Side-chain swaps in an antibody Fv directed at a DUF2171 domain-containing protein

The starting design was an antibody Fv modelled with both chains resting on its target, a DUF2171 domain-containing protein. All structures and effects below came from computation, and none was confirmed by experiment.

Target: MVDVSQIKEHAEVIGADGVHVGTVDHVDGDRIKLTKTDSPSTEDGQGQKHHYLPIGLIAEIEGDTVRLSATGQNAVDLFEEAG

Starting design: VH: EVQLQESGPSLVKPSQTLSLTCSVTGDSITRYIWSWIRKFPGNKLEYMGYITNRGRTGYHPSLKSRISITRDTSKNQHYLQLSSVTTEDTATYYCANLPLSYWGEGTLVTVSA VL: DIVLTQSPATLSVTPGDSVSLSCRASQSVSNVLHWYQQKSHESPRLLIKYASRLDSGIPSRFSGSGSGTDFTLSINSVETEDFGMYFCQQGYDLITTFGGGTKLEIK

Backbone model:
Amino acid sequence: MVDVSQIKEHAEVIGADGVHVGTVDHVDGDRIKLTKTDSPSTEDGQGQKHHYLPIGLIAEIEGDTVRLSATGQNAVDLFEEAG
Amino acid sequence: EVQLQESGPSLVKPSQTLSLTCSVTGDSITRYIWSWIRKFPGNKLEYMGYITNRGRTGYHPSLKSRISITRDTSKNQHYLQLSSVTTEDTATYYCANLPLSYWGEGTLVTVSA
Amino acid sequence: DIVLTQSPATLSVTPGDSVSLSCRASQSVSNVLHWYQQKSHESPRLLIKYASRLDSGIPSRFSGSGSGTDFTLSINSVETEDFGMYFCQQGYDLITTFGGGTKLEIK
């Protein structure tokens, strides 16, 4: 398990394949909360919401970058919407 | 440290439902995405499916009509159910996280009359 | 499905030999190709992630290379503890697939 205390606010989140996924807002318990401005639109079309990824999806943390264990597209498919 | 342990019956009759439990210690199951994998006689591995920390599932297309992965966060466990089994479902069953870095010990399930 | 074809099916070697194991994908998986070792009566153990990165605690005699469709696992100076099965796995699809395995056995 990577040390989530090393995740910086505004860190870039990339997939295993290097594809941009989003930007860290902050760690929220067992999840990474992504910023609204760098999040995909919701499935219901109600505009942008914060999306979450489980901490267990993190492969590594290097400075200002969080790399996931899934490709960028797969990570988007695993997004959890707020509320 | 995260540890996983599979449990359930080692012998199941054809047409019955295979039911297995993965017990997780050392961390909360809500921090991970969980997988089930099986290894057939002859060493062929098949990824069966996943369940996310919020309960979304994805399944291998060949199993989609027969498989169910569920969880109980209060018990820190997740479960596999495979219905209508045949002898072709005889395999060693593993639970793991995604991206398959933590694996359970595996449990052999034999489907036999 | 992305099919992973491993070759050879069996490698018979003497400890101290260096070997290479091949994994070929039916379509590009970028660098999202991982290697596992499985010894008798044990669970799979992750060795190499993302084609070339050693997992924590894995001896440096293991290395990986390749991208796209052609990948290689190399073991420099095989040790007796290295005998067993080796599998490749693509993480490009969320419903992932494994290669058929290569058995590394003592000559």
């Amino acid at each position: 398990m990577v040390d989530v205390s090393q995740i910086k606010e505004h860190a870039e989140v990339i997939g295993a394949d290097g594809v941009h996924v989003g930007t860290v807002d902050h760690v929220d318990g067992d999840r990474i909360k992504l910023t609204k401005t760098d999040s995909p639109s919701t499935e219901d079309g109600q505009g942008q919401k914060h999306h979450y990824l489980p901490i267990g999806l993190i492969a590594e943390i290097e400075g200002d970058t969080v790399r996931l264990s899934a490709t960028g597209q797969n990570a988007v498919d695993l997004f959890e919407e707020a509320g | 440290e995260v540890q996983l342990q599979e449990s359930g019956p080692s012998l199941v009759k054809p047409s019955q439902t295979l039911s297995l439990t993965c017990s997780v210690t050392g961390d909360s199951i809500t921090r991970y995405i969980w997988s089930w994998i099986r290894k057939f006689p002859g060493n062929k591995l098949e990824y069966m499916g996943y369940i996310t920390n919020r309960g979304r599932t994805g399944y291998h297309p060949s199993l989609k009509s027969r498989i169910s992965i569920t969880r109980d966060t209060s018990k820190n466990q997740h479960y596999l159910q495979l219905s209508s089994v045949t002898t072709e479902d005889t395999a060693t069953y593993y639970c793991a996280n995604l991206p398959l870095s933590y694996w359970g010990e595996g449990t052999l399930v034999t489907v036999s009359a | 499905d992305i099919v992973l074809t491993q070759s050879p099916a069996t490698l018979s070697v003497t400890p101290g030999d260096s070997v290479s194991l091949s994994c070929r994908a039916s379509q590009s998986v970028s660098n999202v190709l991982h290697w596992y070792q499985q010894k008798s009566h044990e669970s799979p153990r992750l060795l190499i992630k993302y084609a070339s990165r050693l997992d924590s605690g894995i001896p440096s005699r293991f290395s990986g290379s390749g991208s796209g469709t052609d990948f290689t696992l190399s073991i420099n100076s095989v040790e007796t503890e290295d005998f067993g099965m080796y599998f490749c796995q693509q993480g490009y699809d969320l419903i992932t697939t494994f290669g058929g395995g290569t058995k590394l056995e003592i000559k």

Numbering runs sequentially along each chain. The heavy chain covered target Met1, Asp30, Pro54, Gly56 and the stretch around Glu80. The light chain reached target Ala16 and Asp17, the strand residues Glu60 and Arg67, and helical Asn74 and Leu78. Each candidate was compared with the baseline, the best design up to that point.

The predicted effect of heavy-chain R31H+N53W was much weaker binding. In CDR-H1, Arg31 had rested against target Asp30 and shared a backbone hydrogen bond with Gly56. In CDR-H2, Asn53 had touched target Pro54 and hydrogen-bonded to Glu80. The candidate could not be placed reliably, so neither the lost charge nor the added bulk could be singled out.

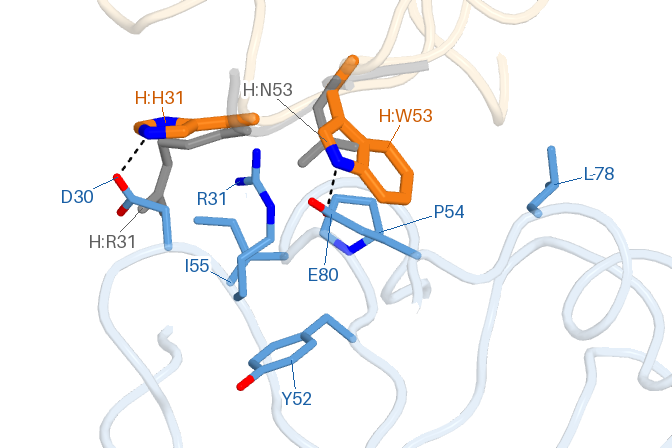
Heavy-chain R31H+N53W near target Asp30, Pro54 and Glu80, with old side chains gray, new ones orange and target residues blue. These views use one predicted model apiece and draw its polar contacts as dashes; the discussion ignores those that don't recur across predictions.

Introducing heavy-chain Y32G increased predicted affinity, and this candidate became the baseline. The CDR-H1 tyrosine had lain against target Met1 and Gly56, which glycine only grazed. However, heavy-chain Val2 and Asp27 now met Met1, and Ile33 met Gly56, suggesting that removing the ring let its neighbours settle closer.

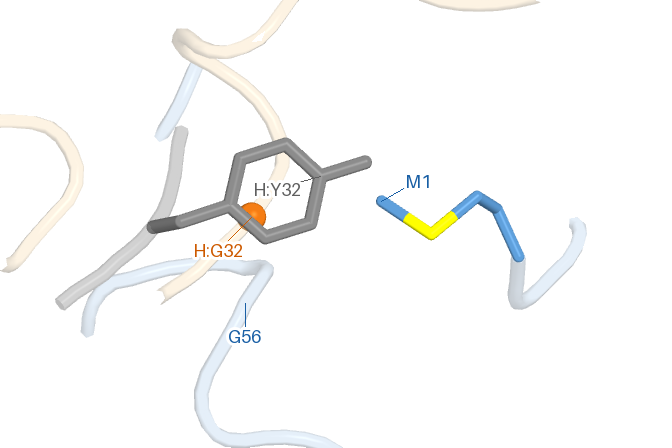
Heavy-chain Y32G beside target Met1 and Gly56.

Binding with heavy-chain R31L + light-chain V32N worsened sharply in the prediction. Heavy-chain Arg31 had been skimming the target's N-terminus, Ile55 and Gly56, while Val32 in CDR-L1 lay against target Ala16 and Asp17. With no dependable binding arrangement to examine, the cost could not be divided between removing a charge and making a nonpolar contact polar.

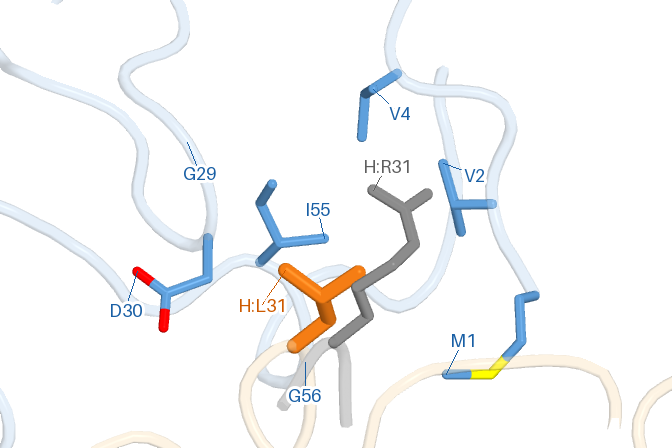
Heavy-chain R31L, laid onto the baseline's pose, near target Met1, Val4, Ile55 and Gly56.

The expected effect of light-chain Y50W was stronger binding, and the swap was kept. In CDR-L2, tyrosine had contacted target Ala16 and Arg67, whereas tryptophan lay across Ala59, Glu60 and Arg67. The broader ring probably covered this strand surface better, since both the alanine and the aliphatic stems of the charged residues suit an aromatic face.

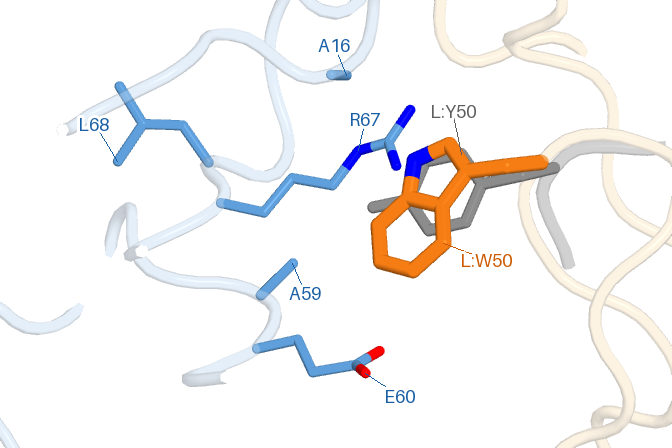
Light-chain Y50W with target Ala16, Ala59, Glu60 and Arg67.

Introducing heavy-chain L98F + light-chain W50Y decreased predicted affinity. In CDR-H3, phenylalanine settled against target Leu57, which leucine had only brushed, but heavy-chain Tyr102 lost its packing with Met1. The restored light-chain tyrosine gave up target Ala59 and Glu60 for Ala16 and a hydrogen bond to the Leu68 backbone. Undoing the tryptophan could explain the decline, leaving the value of L98F uncertain.

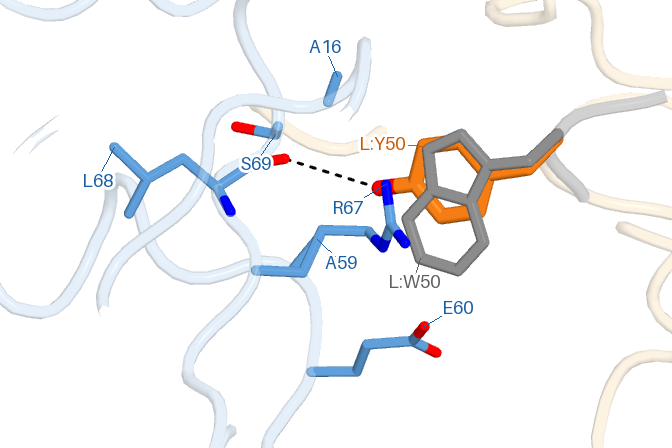
Light-chain W50Y with target Ala16, Ala59, Glu60, Arg67 and Leu68.

Modelled binding with heavy-chain T30R + light-chain W50Y worsened. Arginine in CDR-H1 might have paired with target Asp30, but it remained as marginal a contact as threonine. The light-chain tyrosine again left target Ala59 and Glu60 uncovered, the more plausible source of the loss.

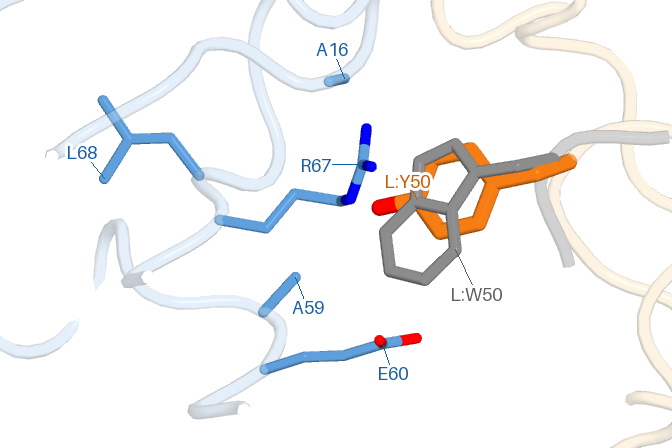
Light-chain W50Y near target Ala16, Ala59, Glu60 and Arg67.

The computed effect of heavy-chain G32K + light-chain R53E was far weaker binding. In CDR-L2, Arg53 had formed salt bridges with target Glu60 and Glu62, though near the like-charged Arg67. Glutamate put a negative charge beside both acids. The heavy-chain lysine reached target Met1, and heavy-chain Arg54 lost its salt bridge to Glu80. Repulsion was a reasonable suspect, but this pair could not establish its share.

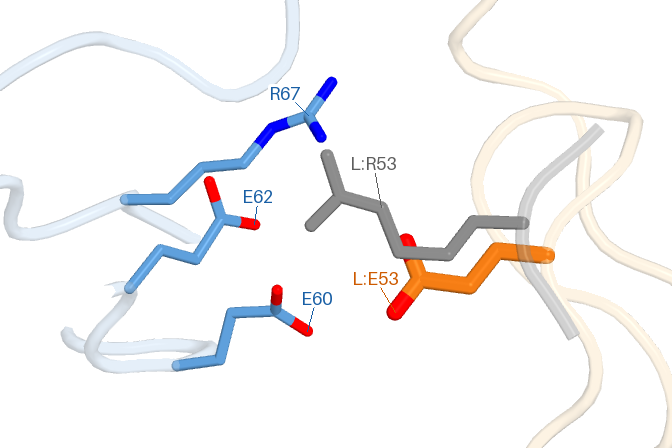
Light-chain R53E facing target Glu60, Glu62 and Arg67.

Introducing heavy-chain N97Y lowered predicted affinity. The CDR-H3 tyrosine pressed against target Met1, which asparagine had scarcely reached, but heavy-chain Tyr102 lost its packing there and Pro99 left target Ser69. The ring appeared to gain its contact by disturbing the rest of the loop.

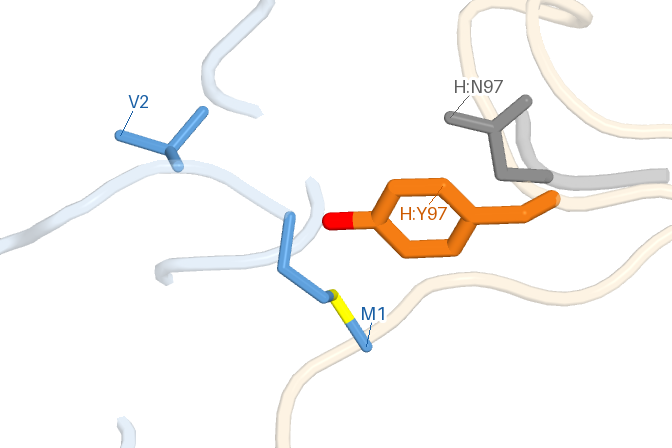
Heavy-chain N97Y beside target Met1 and Val2.

Binding with heavy-chain G32K alone worsened greatly in the model. Lysine made only glancing contact with target Met1 and Gly56, and heavy-chain Val2 came away from Met1. Together with the tyrosine result, this suggested that the position had little room for a large side chain. It also meant that G32K could have explained the earlier loss without light-chain R53E.

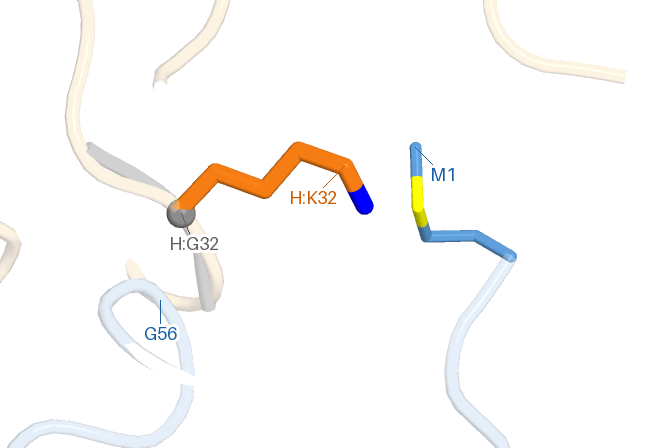
Heavy-chain G32K beside target Met1 and Gly56.

The predicted effect of light-chain W50E was weaker binding. Glutamate touched target Ala16 and abandoned Ala59, Glu60 and Arg67, forming no salt bridge with the arginine. Heavy-chain contacts also shifted, with Val2 leaving target Met1 and Arg54 losing Glu80. The site seemed to reward broad coverage more than a charge opposite to Arg67.

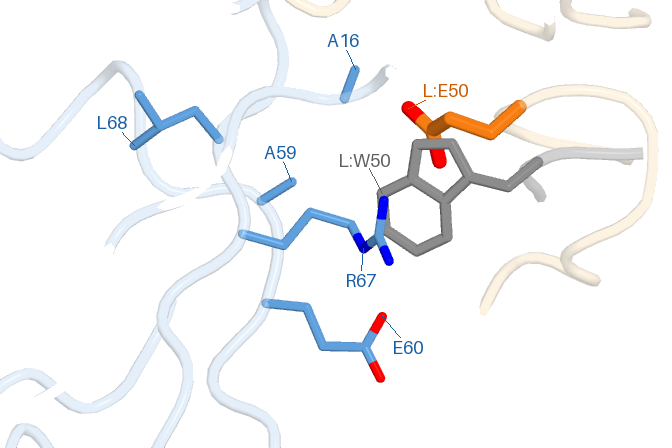
Light-chain W50E with target Ala16, Ala59, Glu60 and Arg67.

Introducing heavy-chain D27Y+P99A raised predicted affinity, and both swaps entered the baseline. In CDR-H1, tyrosine packed against target Met1, which aspartate was by then only brushing. In CDR-H3, alanine lightly touched target Ala59 and Ser69, where proline had rested on Ser69. Heavy-chain Arg31 also gained a hydrogen bond to the target Gly29 backbone. Better cover for the methionine or a freer CDR-H3 could each have helped.

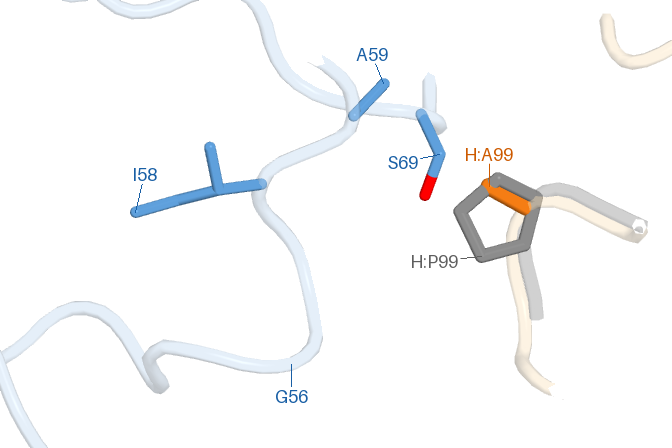
Heavy-chain P99A near target Gly56, Ala59 and Ser69.

Predicted binding with heavy-chain N53V held roughly level, and the baseline stayed. Asparagine had been only loosely near target Asp30, Arg31, Pro54 and Glu80, and valine made no persistent contact. This CDR-H2 side chain apparently contributed little in that setting.

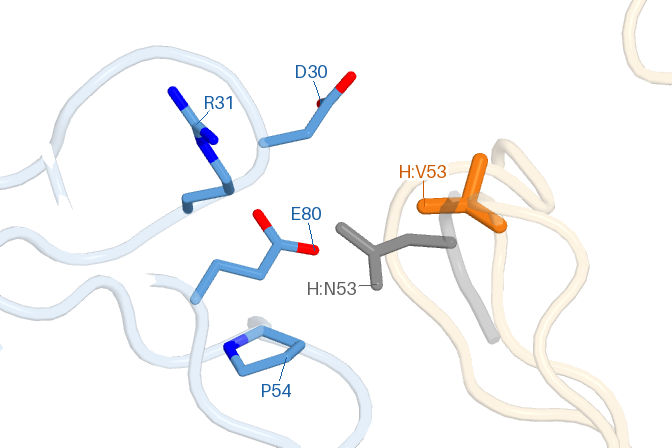
Heavy-chain N53V near target Asp30, Arg31, Pro54 and Glu80.

Heavy-chain R54K + light-chain Y92S was predicted to give neither stronger nor weaker binding, so the pair was not kept. The CDR-H2 lysine touched target Glu80 without arginine's salt bridge, but also avoided the like-charged target Arg31, a possible trade-off. In CDR-L3, serine lost tyrosine's packing on target Thr71 yet preserved the hydrogen bond to Asn74, which came from the binder's backbone.

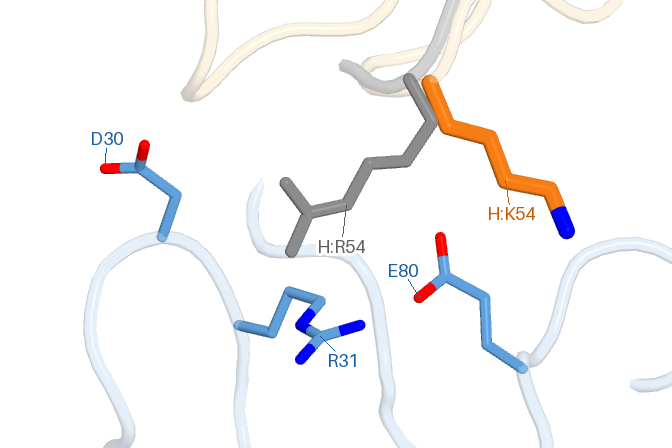
Heavy-chain R54K with target Asp30, Arg31 and Glu80.

Introducing light-chain D93L left predicted affinity about the same, and it was not adopted. The CDR-L3 leucine lay against target Asn74, which aspartate had hardly touched. Heavy-chain Arg31 moved from target Gly29 and Asp30 to Val4, Ile33 gained Pro54, and Arg54 lost its salt bridge to Glu80. Gains and losses may have cancelled.

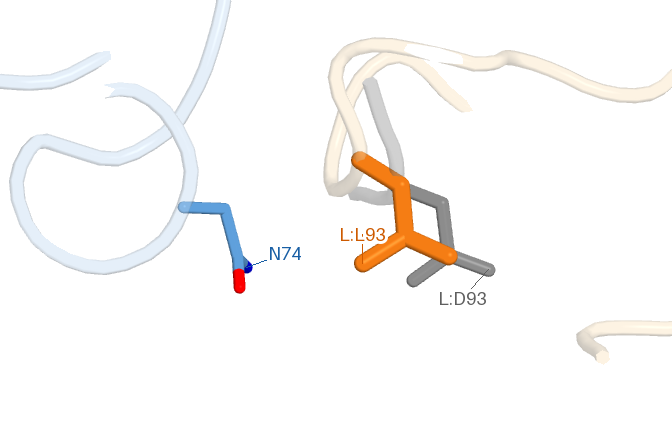
Light-chain D93L beside target Asn74.

Computed binding with light-chain L94V improved, and the swap was carried forward. The shorter CDR-L3 side chain retained target Asn74 and Leu78 and added Phe79. Heavy-chain Ile33 also gained target Phe79 and Pro54, while Arg54 and Arg56 lost polar links to target Glu80 and Asp77, respectively. Valine probably made room for the phenylalanine to nestle between the two chains.

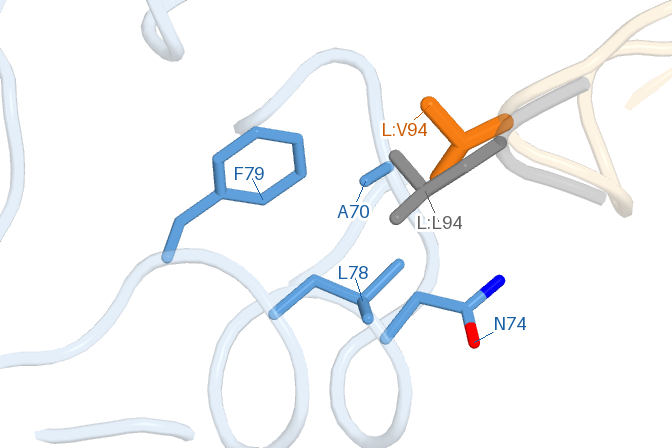
Light-chain L94V with target Asn74, Leu78 and Phe79.

The expected effect of heavy-chain Y27T was little change in binding, and tyrosine was retained. Threonine still packed against target Met1, although heavy-chain Asn97 lost that residue and Arg31 lost target Val4. An aromatic ring therefore seemed unnecessary here.

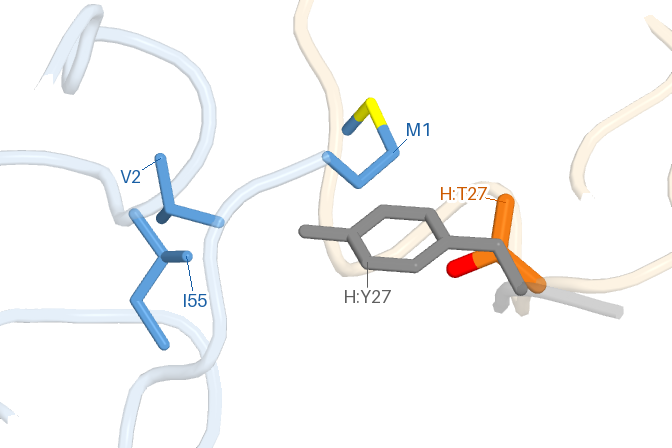
Heavy-chain Y27T near target Met1, Val2 and Ile55.

The best design overall carried heavy-chain D27Y+Y32G+P99A and light-chain Y50W+L94V. It had a confidently modelled interface and was predicted to bind far better than the starting design.

Final design: VH: EVQLQESGPSLVKPSQTLSLTCSVTGYSITRGIWSWIRKFPGNKLEYMGYITNRGRTGYHPSLKSRISITRDTSKNQHYLQLSSVTTEDTATYYCANLALSYWGEGTLVTVSA VL: DIVLTQSPATLSVTPGDSVSLSCRASQSVSNVLHWYQQKSHESPRLLIKWASRLDSGIPSRFSGSGSGTDFTLSINSVETEDFGMYFCQQGYDVITTFGGGTKLEIK

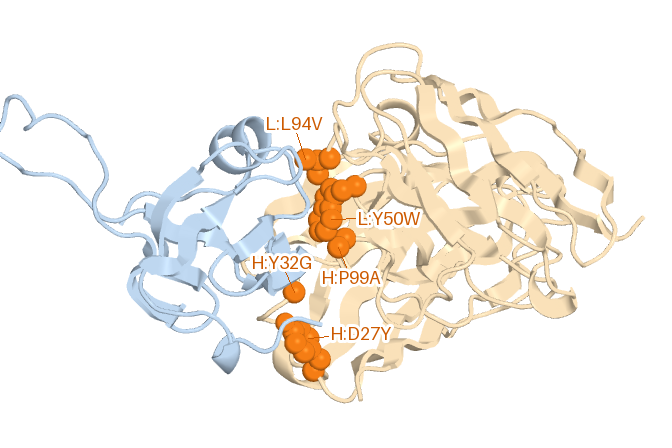
The final complex, with the target pale blue, the binder pale orange and side chains differing from the start as orange spheres.

For this target, the predictions favored close nonpolar packing in three areas. Target Met1 was enclosed by heavy-chain Val2, Trp34, Asn97, Tyr102 and position 27, where tyrosine or threonine served, with glycine preferred at nearby position 32. The target's Ala59, Glu60 and Arg67 surface favored tryptophan at light-chain 50. Target Leu78 and Phe79 favored a compact valine at light-chain 94, with heavy-chain Ile33, Tyr50 and Thr52 also meeting Phe79.

Positive side chains complemented the target's acids: light-chain Lys49 and Arg53 at Glu60, Arg53 also at Glu62, and heavy-chain Arg54 and Arg56 at Asp30 and Glu81, although their individual contributions were not isolated. Heavy-chain Arg31 appeared prudent to keep, since both paired swaps that removed it fared badly. The predictions argued against tyrosine or lysine at heavy-chain 32, tyrosine at heavy-chain 97, and tyrosine or glutamate in place of light-chain Trp50.